Target, a winged helix DNA-binding protein from Fulvivirgaceae: MVSTNEINAFFESFERLMLKLQEVDNWCVDLTQDISKQGLSLVGFVGEKETVIMRDIAEFLAVPFSTATGIVDKLVEINYLERFNSAEDRRIVLVKLGDKGHELNKLFITKKCELGELVLCQLNKEERKSFIQLMDKVKLGLMNGHSTVD

Starting minibinder, 91 residues: SEKEKEKLKKEAVGYLEKTIKYANEADDYANKGNNKKLKAAHKKAQETADELRKFVRANSEDEKLAVFLRGQLFLAQIAVFRFPLDVLEAF

The two are predicted to dock like this:
């Protein structure tokens, strides 16, 4: 049975952790000055897939194809994305990251690694393994218990 | 007093609602690409959450009341952190 003291200790620890992580808030806002959140999401998606077709983009964004085209046009104009034709079928237009898209992707991946180190370097090797396992246990419990509530 | 505790609970909920309002405004501006207004709304969300944090610290002597008040702060901090999490998740 979870005690009131345990609950209060958890909340107090969470509060302090979130205050420390607030530096990420400011960094994310500063780095997104010329691109919308939707544009950032698209750059991340294209970076993960390496190359995509326009239909993939429209499906990912959950917008009509013509809307997706307009979003891509803007990002190509400012060098976050690049269009090119498939070598195998010139009728197929592909999209990949442009130079600014690669730079942004690298910066955010680096920041994610820094956040992981910020948290995990506080723990020794055995503690990191245990911490990750406990987080997974809580996650699985919530997913299995909560999947029937909605 | 139970009446005083109920007043404190209502104040904490008020801080949370304000924090969520500003976080939603920031999300709106982020989707529109209006970075200047995004920064302003995000800062207001952070400031309101910090006001709630100070309020909670001042009023957490009763263990049951503390659970409620800290629960509101927990939700406020998640609301503020939503934008950076959305951005990091994209990558």
């Amino acid at each position: 049975m979870v005690s009131t003291n345990e609950i209060n200790a958890f909340f107090e620890s969470f509060e302090r952790l979130m205050l420390k992580l607030q530096e990420v808030d400011n960094w994310c806002v500063d780095l997104t000055q010329d691109i919308s959140k939707q544009g950032l999401s698209l750059v991340g998606f294209v970076g993960e897939k390496e190359t995509v077709i326009m239909r993939d983009i429209a499906e990912f964004l959950a917008v009509p194809f013509s809307t997706a085209t307009g979003i891509v046009d803007k990002l190509v104009e400012i060098n976050y994305l690049e269009r090119f034709n498939s070598a195998e079928d010139r009728r197929i237009v592909l999209v990949k990251l442009g130079d600014k898209g690669h730079e942004l992707n690298k910066l955010f991946i680096t920041k994610k690694c820094e956040l992981g180190e910020l948290v995990l370097c506080q723990l020794n090797k055995e503690e990191r393994k245990s911490f990750i396992q406990l987080m997974d246990k809580v996650k699985l419990g919530l997913m299995n218990g909560h999947s029937t509530v909605d | 007093s139970e009446k005083e505790k109920e007043k404190l609970k209502k104040e904490a909920v008020g801080y949370l609602e304000k924090t969520i309002k500003y976080a939603n405004e920031a999300d709106d501006y982020a989707n529109k690409g209006n970075n200047k207004k995004l920064k302003a709304a995000h800062k207001k969300a952070q400031e309101t959450a910090d006001e709630l944090r100070k309020f909670v610290r001042a009023n957490s002597e009763d263990e049951k009341l503390a659970v409620f008040l800290r629960g509101q702060l927990f939700l406020a901090q998640i609301a503020v952190f939503r934008f950076p999490l959305d951005v990091l998740e994209a990558f």

The binder's third helix lay along target Phe11, Phe14, Met18 and Cys28, and its C-terminus reached a largely hydrophobic patch around target Leu40 and Phe108. Its first two helices met polar target residues, including Asp25, Gln33 and Lys37. All structures and outcomes were computed, not measured.

The first variant combined Asn35→His, Leu38→Phe and Ile78→Met. In the binder's second helix, Asn35 had rested on target Gln33 and Leu38 had grazed Thr32; in its third, Ile78 had met target Phe14. The variant was a better predicted binder, and all three replacements were carried forward. His35 hydrogen-bonded to target Thr32, Phe38 covered Val29, and Met78 stayed on Phe14. The larger rings probably improved the fit, though no replacement was tested alone.

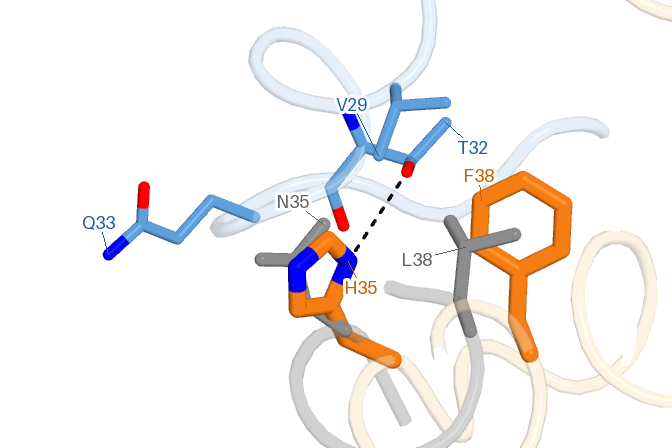
Asn35→His and Leu38→Phe, with old side chains gray, new ones orange, and target Val29, Thr32 and Gln33 blue. Each close-up shows one of several predicted models, with close polar atoms joined by dashes; some don't hold up in repeat predictions, and the text doesn't count them.

Next came Ala49→Gln, Phe83→His and Val87→Tyr. Ala49 had lacked a steady partner, while third-helix Phe83 had touched target Cys28, Val29 and Thr32, and Val87 target Cys28, Leu40 and Phe108. This scored below the best design so far. Gln49 hydrogen-bonded to target Gln22, but His83 only brushed Lys37, and Tyr87 traded Cys28 for Thr32 and Lys37. Reduced packing around target Cys28 may have contributed.

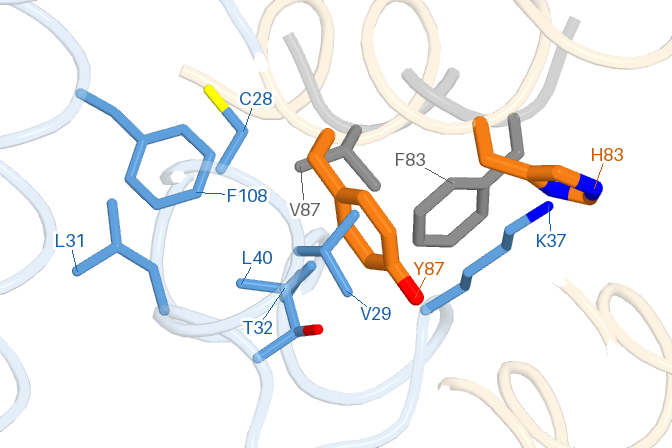
Val87→Tyr and Phe83→His with target Cys28, Thr32, Lys37, Leu40 and Phe108.

Ala30→Thr, Arg57→Phe and Arg70→Ile altered one position in each helix. Ala30 had shared a backbone hydrogen bond with target Lys37, Arg57 a salt bridge with Glu15, and Arg70 contacts with Asn8 and Phe11. The combination was predicted to be deleterious. The binder sat differently, with Thr30 against the target's Gln33–Ser36 loop and both new hydrophobic residues on target Phe11. The lost polar bonds had plausibly helped orient it.

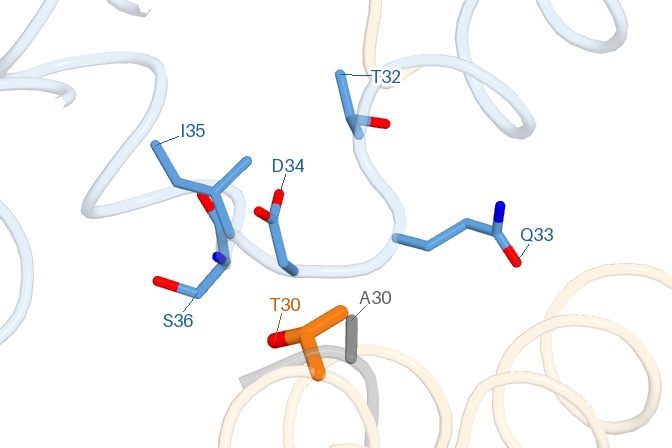
Ala30→Thr with target Thr32 through Ser36, the old binder overlaid on the new pose.

Val67→Ile, Phe83→His and Pro84→Leu all fell in the third helix. Val67 had contacted target Ile7 and Asn8, and the other two the surface around target Cys28. The result was predicted to be neutral and was not kept. Ile67 added target Thr4 and Leu84 added Val24, perhaps offsetting the merely glancing contacts of His83.

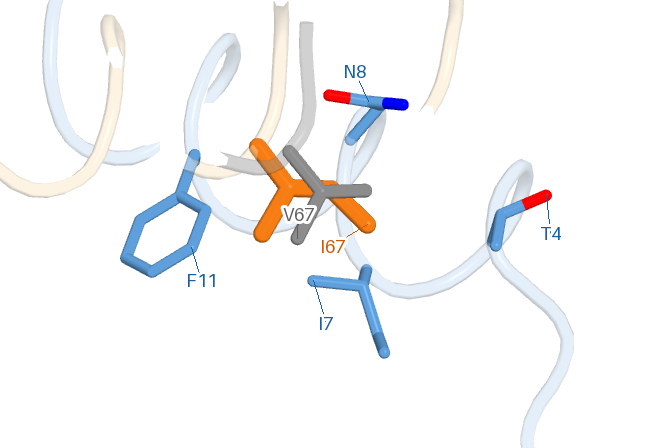
Val67→Ile with target Thr4, Ile7, Asn8 and Phe11.

Another variant carried Arg57→Ile, Phe83→Met and Phe91→Trp. Arg57 had paired with target Glu15 and Phe83 had covered Cys28, while terminal Phe91 had nestled among target Leu40, Val43, Gly44, Leu104, Asn105 and Phe108. This was a poorer predicted binder. The binder shifted, Ile57 scarcely reached target Glu15, Met83 moved to Asp25 and Phe108, and Trp91 found no lasting partner. Tryptophan may have been too bulky for the pocket.

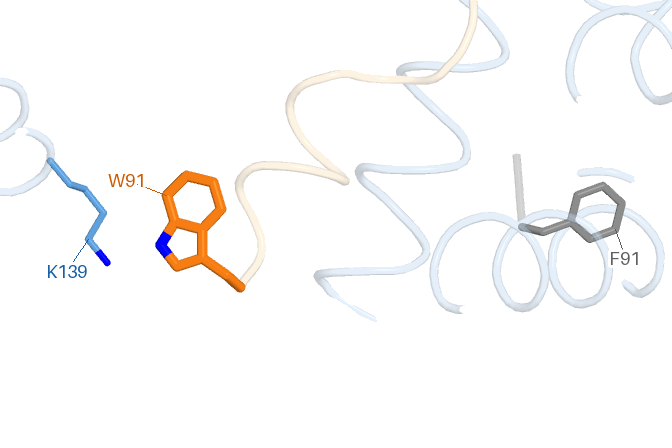
Phe91→Trp with target Lys139, the old binder overlaid on the new pose.

Ala49→Gln was then combined with Phe83→Tyr and Pro84→Ala. Ala49 had made no stable contact, Phe83 had lain on target Cys28, Val29 and Thr32, and Pro84 on target Asp25 and Cys28. The set was computed to be favorable and became the best design so far. Tyr83 packed against target Cys28, Val29 and Lys37 and hydrogen-bonded to Thr32. Ala84 kept proline's partners, and Gln49 grazed target Gln22. A hydroxyl added without sacrificing the ring, and a helix relieved of proline, were both plausible causes.

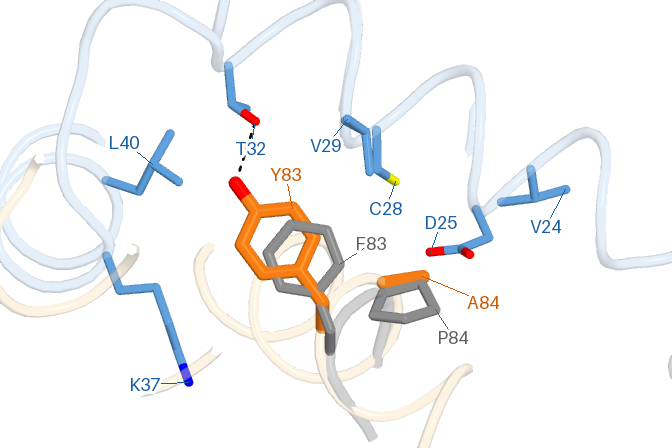
Phe83→Tyr and Pro84→Ala with target Asp25, Cys28, Val29, Thr32 and Lys37.

On that background came Gly33→Leu, Glu63→Tyr and Phe74→Pro. Loop residue Gly33 had skimmed target Ser36, the Glu63 backbone had bonded to Asn8, and Phe74 had sat among target Phe10, Phe11 and Phe14. The variant scored far below its parent. Leu33 reached target Ile35 and Ser36, and Tyr63 reached Thr4, but Pro74 lost Phe10. Proline probably both thinned the aromatic cluster and strained the third helix.

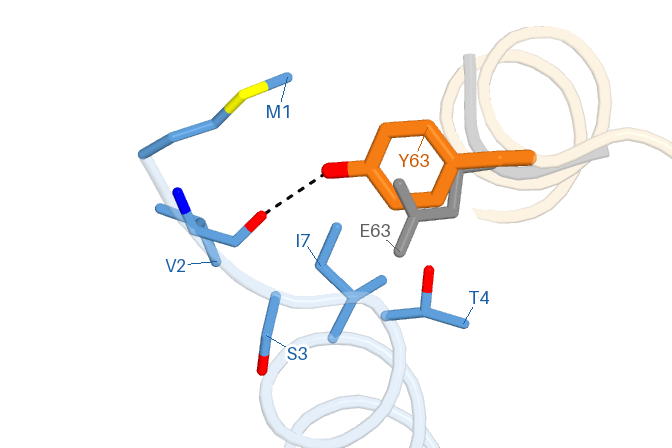
Glu63→Tyr with target Met1 through Thr4 and Ile7, the old binder overlaid on the new pose.

Asp27→Pro, Ala90→Ser and Phe91→Tyr followed. First-helix Asp27 had formed a salt bridge with target Lys37, and Ala90 had skirted the pocket that Phe91 occupied. Together they were predicted to be strongly deleterious. Tyr91 stayed in the pocket and hydrogen-bonded to target Asn105, and the Ser90 backbone bonded to Ser41. However, Pro27 had no steady partner and binder Ala30 released target Lys37, suggesting that the first helix had lost its anchor.

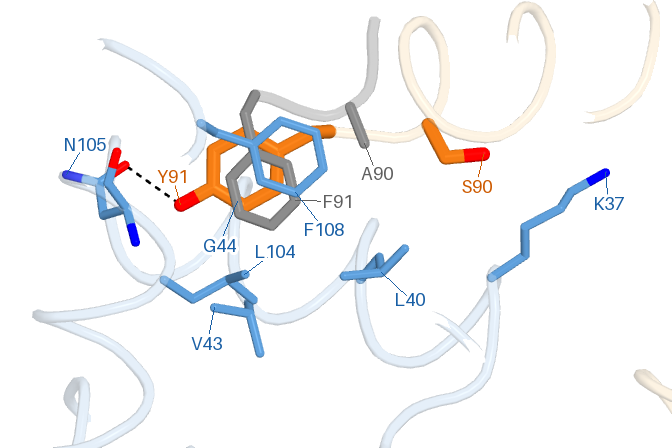
Phe91→Tyr and Ala90→Ser with target Leu40, Gly44, Asn105 and Phe108.

Arg70→Gln, Met78→Trp and Ala84→His replaced residues that had touched, respectively, target Asn8 and Phe11, Phe14, and Asp25 and Cys28. A much poorer predicted binder resulted. The packing partners remained, but Gln70 lacked the hydrogen bond to target Asn8, and binder His42 and Gln46 lost theirs to target Asp25. The added bulk may have disturbed that polar network.

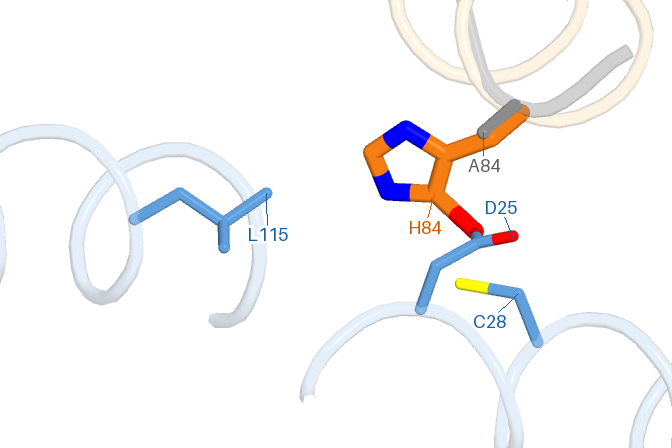
Ala84→His with target Asp25, Cys28 and Leu115.

The next replacements were Arg53→Asn, Ala66→Leu and Phe81→Asn. Arg53 had leaned on target Glu15 and Leu19, Ala66 lightly on Asn8, and Phe81 on Met18, Leu21 and Asp25. The variant scored about level with the best design so far and was set aside. Asn53 lost contact, Leu66 packed against target Asn8, and Asn81 met Leu21 and Gln22 while bonding to the Met18 backbone. Gains and losses apparently balanced.

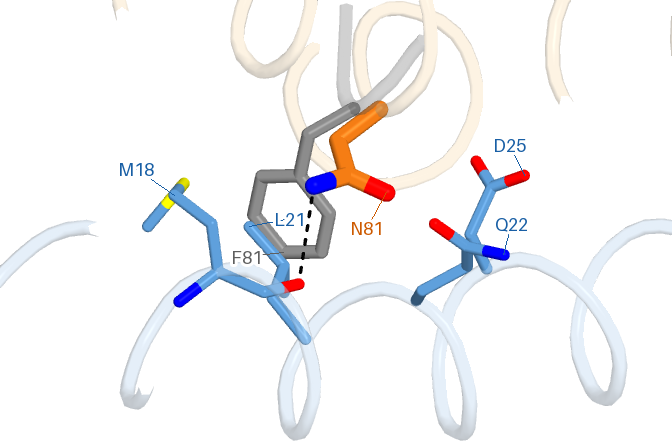
Phe81→Asn with target Met18, Leu21, Gln22 and Asp25.

Phe74→Met, Phe81→Arg and Phe91→Val exchanged the rings facing the target's phenylalanine cluster, Met18 surface and Leu40 pocket. This was computed to be unfavorable. Arg81 gained a salt bridge to target Asp25, but binder His42 and Gln46 lost their bonds to it. Met74 no longer reached target Phe10, and Val91 kept only Asn105 and Phe108. The new ion pair probably could not repay these losses.

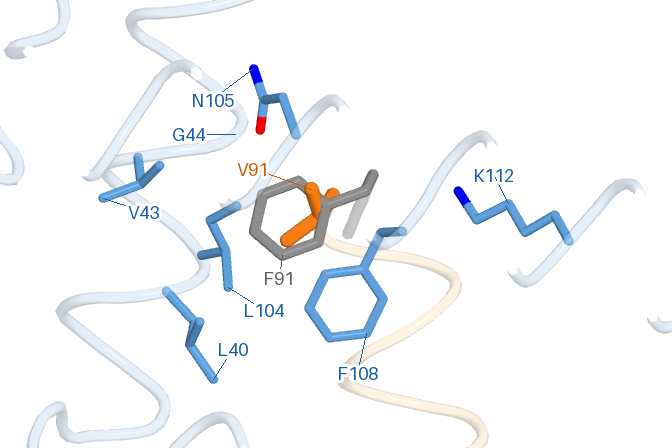
Phe91→Val with target Leu40, Val43, Leu104, Asn105 and Phe108.

Asn31→Ser and His35→Phe were tried with Arg53→Asn. Asn31 had touched target Lys37, His35 had hydrogen-bonded to the backbone of target Thr32, Gln33 and Ile35, and Arg53 had met Glu15 and Leu19. The variant scored below the best design so far. Ser31 and Asn53 made only faint contacts, and Phe35 lay on target Thr32 and Gln33 without hydrogen bonds. That loop's backbone likely preferred a polar ring.

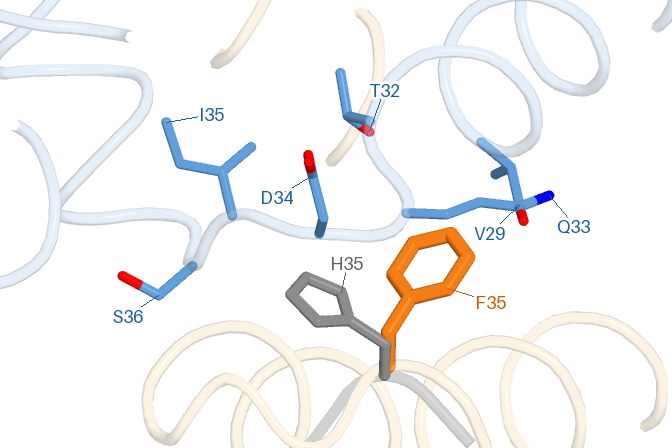
His35→Phe with target Val29 and Thr32 through Ser36.

Ala30→Leu, Phe38→Tyr and Phe91→Asn changed the partners of target Lys37, Val29 and the Leu40 pocket. The effect was computed to be highly unfavorable. Tyr38 stayed on target Val29, but Leu30 lost the backbone bond to Lys37 and Asn91 retained only Phe108. Crowding at binder position 30 and a small polar residue in a hydrophobic pocket could each have contributed.

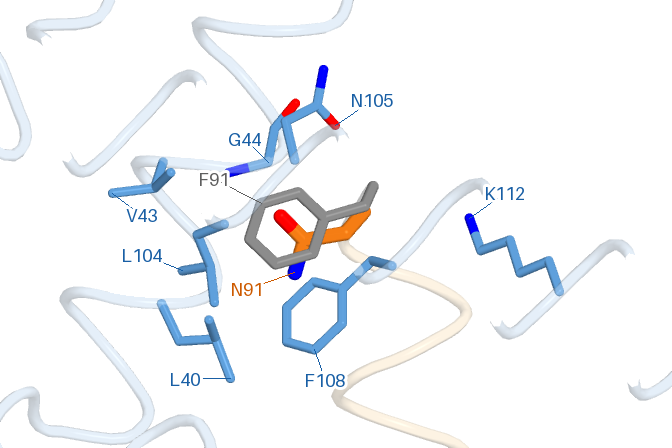
Phe91→Asn with target Leu40, Val43, Leu104 and Phe108.

Asp27→Ile, Phe81→Glu and Ala90→Glu came next. Asp27 had paired with target Lys37, Phe81 had covered Met18, Leu21 and Asp25, and Ala90 had brushed Leu40, Ser41, Gly44 and Phe45. This was a far poorer predicted binder. It could not be placed reliably on the target, so no contacts explained the result. A missing salt bridge and repulsion from target Asp25 remained conjectures.

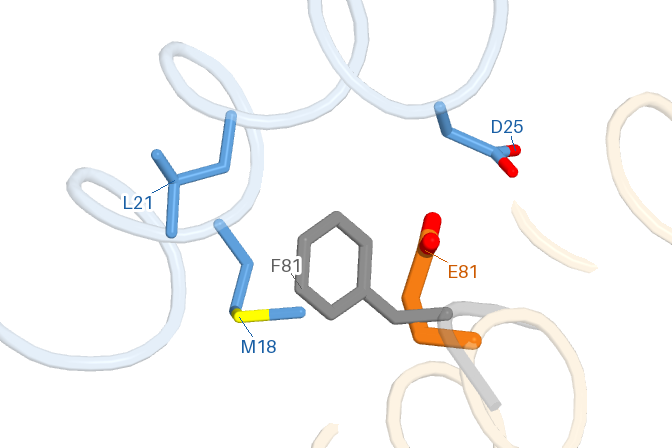
Phe81→Glu with target Met18, Leu21 and Asp25, the variant overlaid on the earlier design's pose.

Arg57→Ile, Glu63→Arg and Asp86→Arg rearranged the binder's charges. Arg57 and Asp86 had formed salt bridges with target Glu15 and Lys37, and the Glu63 backbone had bonded to Asn8. The set was predicted to be deleterious. Arg63 added a hydrogen bond to target Asn5, but Ile57 lost contact and Arg86 brought positive charge beside Lys37. Breaking the ion pairs was the likely cost.

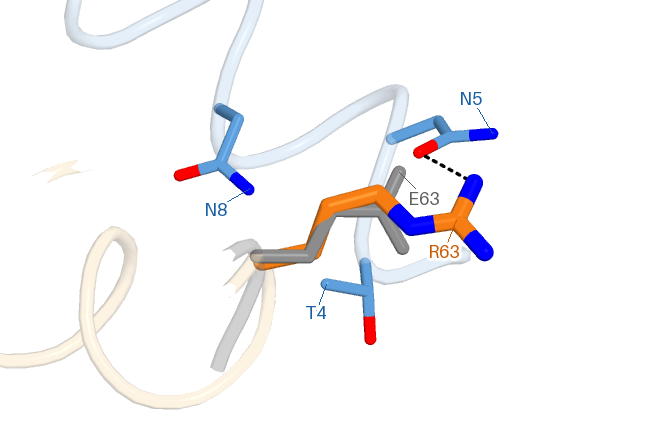
Glu63→Arg with target Thr4, Asn5 and Asn8.

The overall best design carried Asn35→His, Leu38→Phe, Ala49→Gln, Ile78→Met, Phe83→Tyr and Pro84→Ala, and was a far better predicted binder than the start, with a confidently modelled interface.

Final sequence: SEKEKEKLKKEAVGYLEKTIKYANEADDYANKGNHKKFKAAHKKAQETQDELRKFVRANSEDEKLAVFLRGQLFLAQMAVFRYALDVLEAF

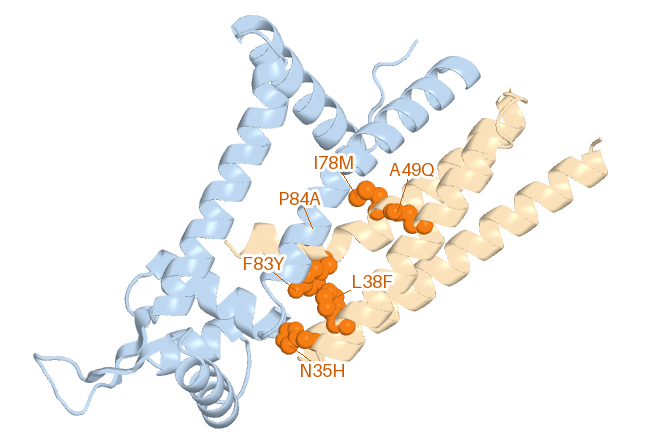
The final complex, target pale blue and binder pale orange, with side chains that differ from the start as orange spheres.

Because replacements came in groups, preferences at single positions remained inferences. The predictions favored aromatic binder residues on the target's hydrophobic surfaces: Phe74 in the phenylalanine cluster, Phe91 in the Leu40 pocket and Phe38 on Val29. Near target Thr32 they favored rings able to hydrogen-bond, binder His35 and Tyr83, with a small Ala84 alongside. They also favored keeping binder Asp27, Asp86 and a compact Ala30 around target Lys37, His42 and Gln46 on target Asp25, Arg57 opposite target Glu15, and Arg70 on target Asn8. Binder positions 53 and 81 tolerated asparagine in one combination. The predictions disfavored new helical prolines, much larger or smaller residues at binder position 91, positive charge beside target Lys37, and extra contacts gained at the expense of these polar anchors.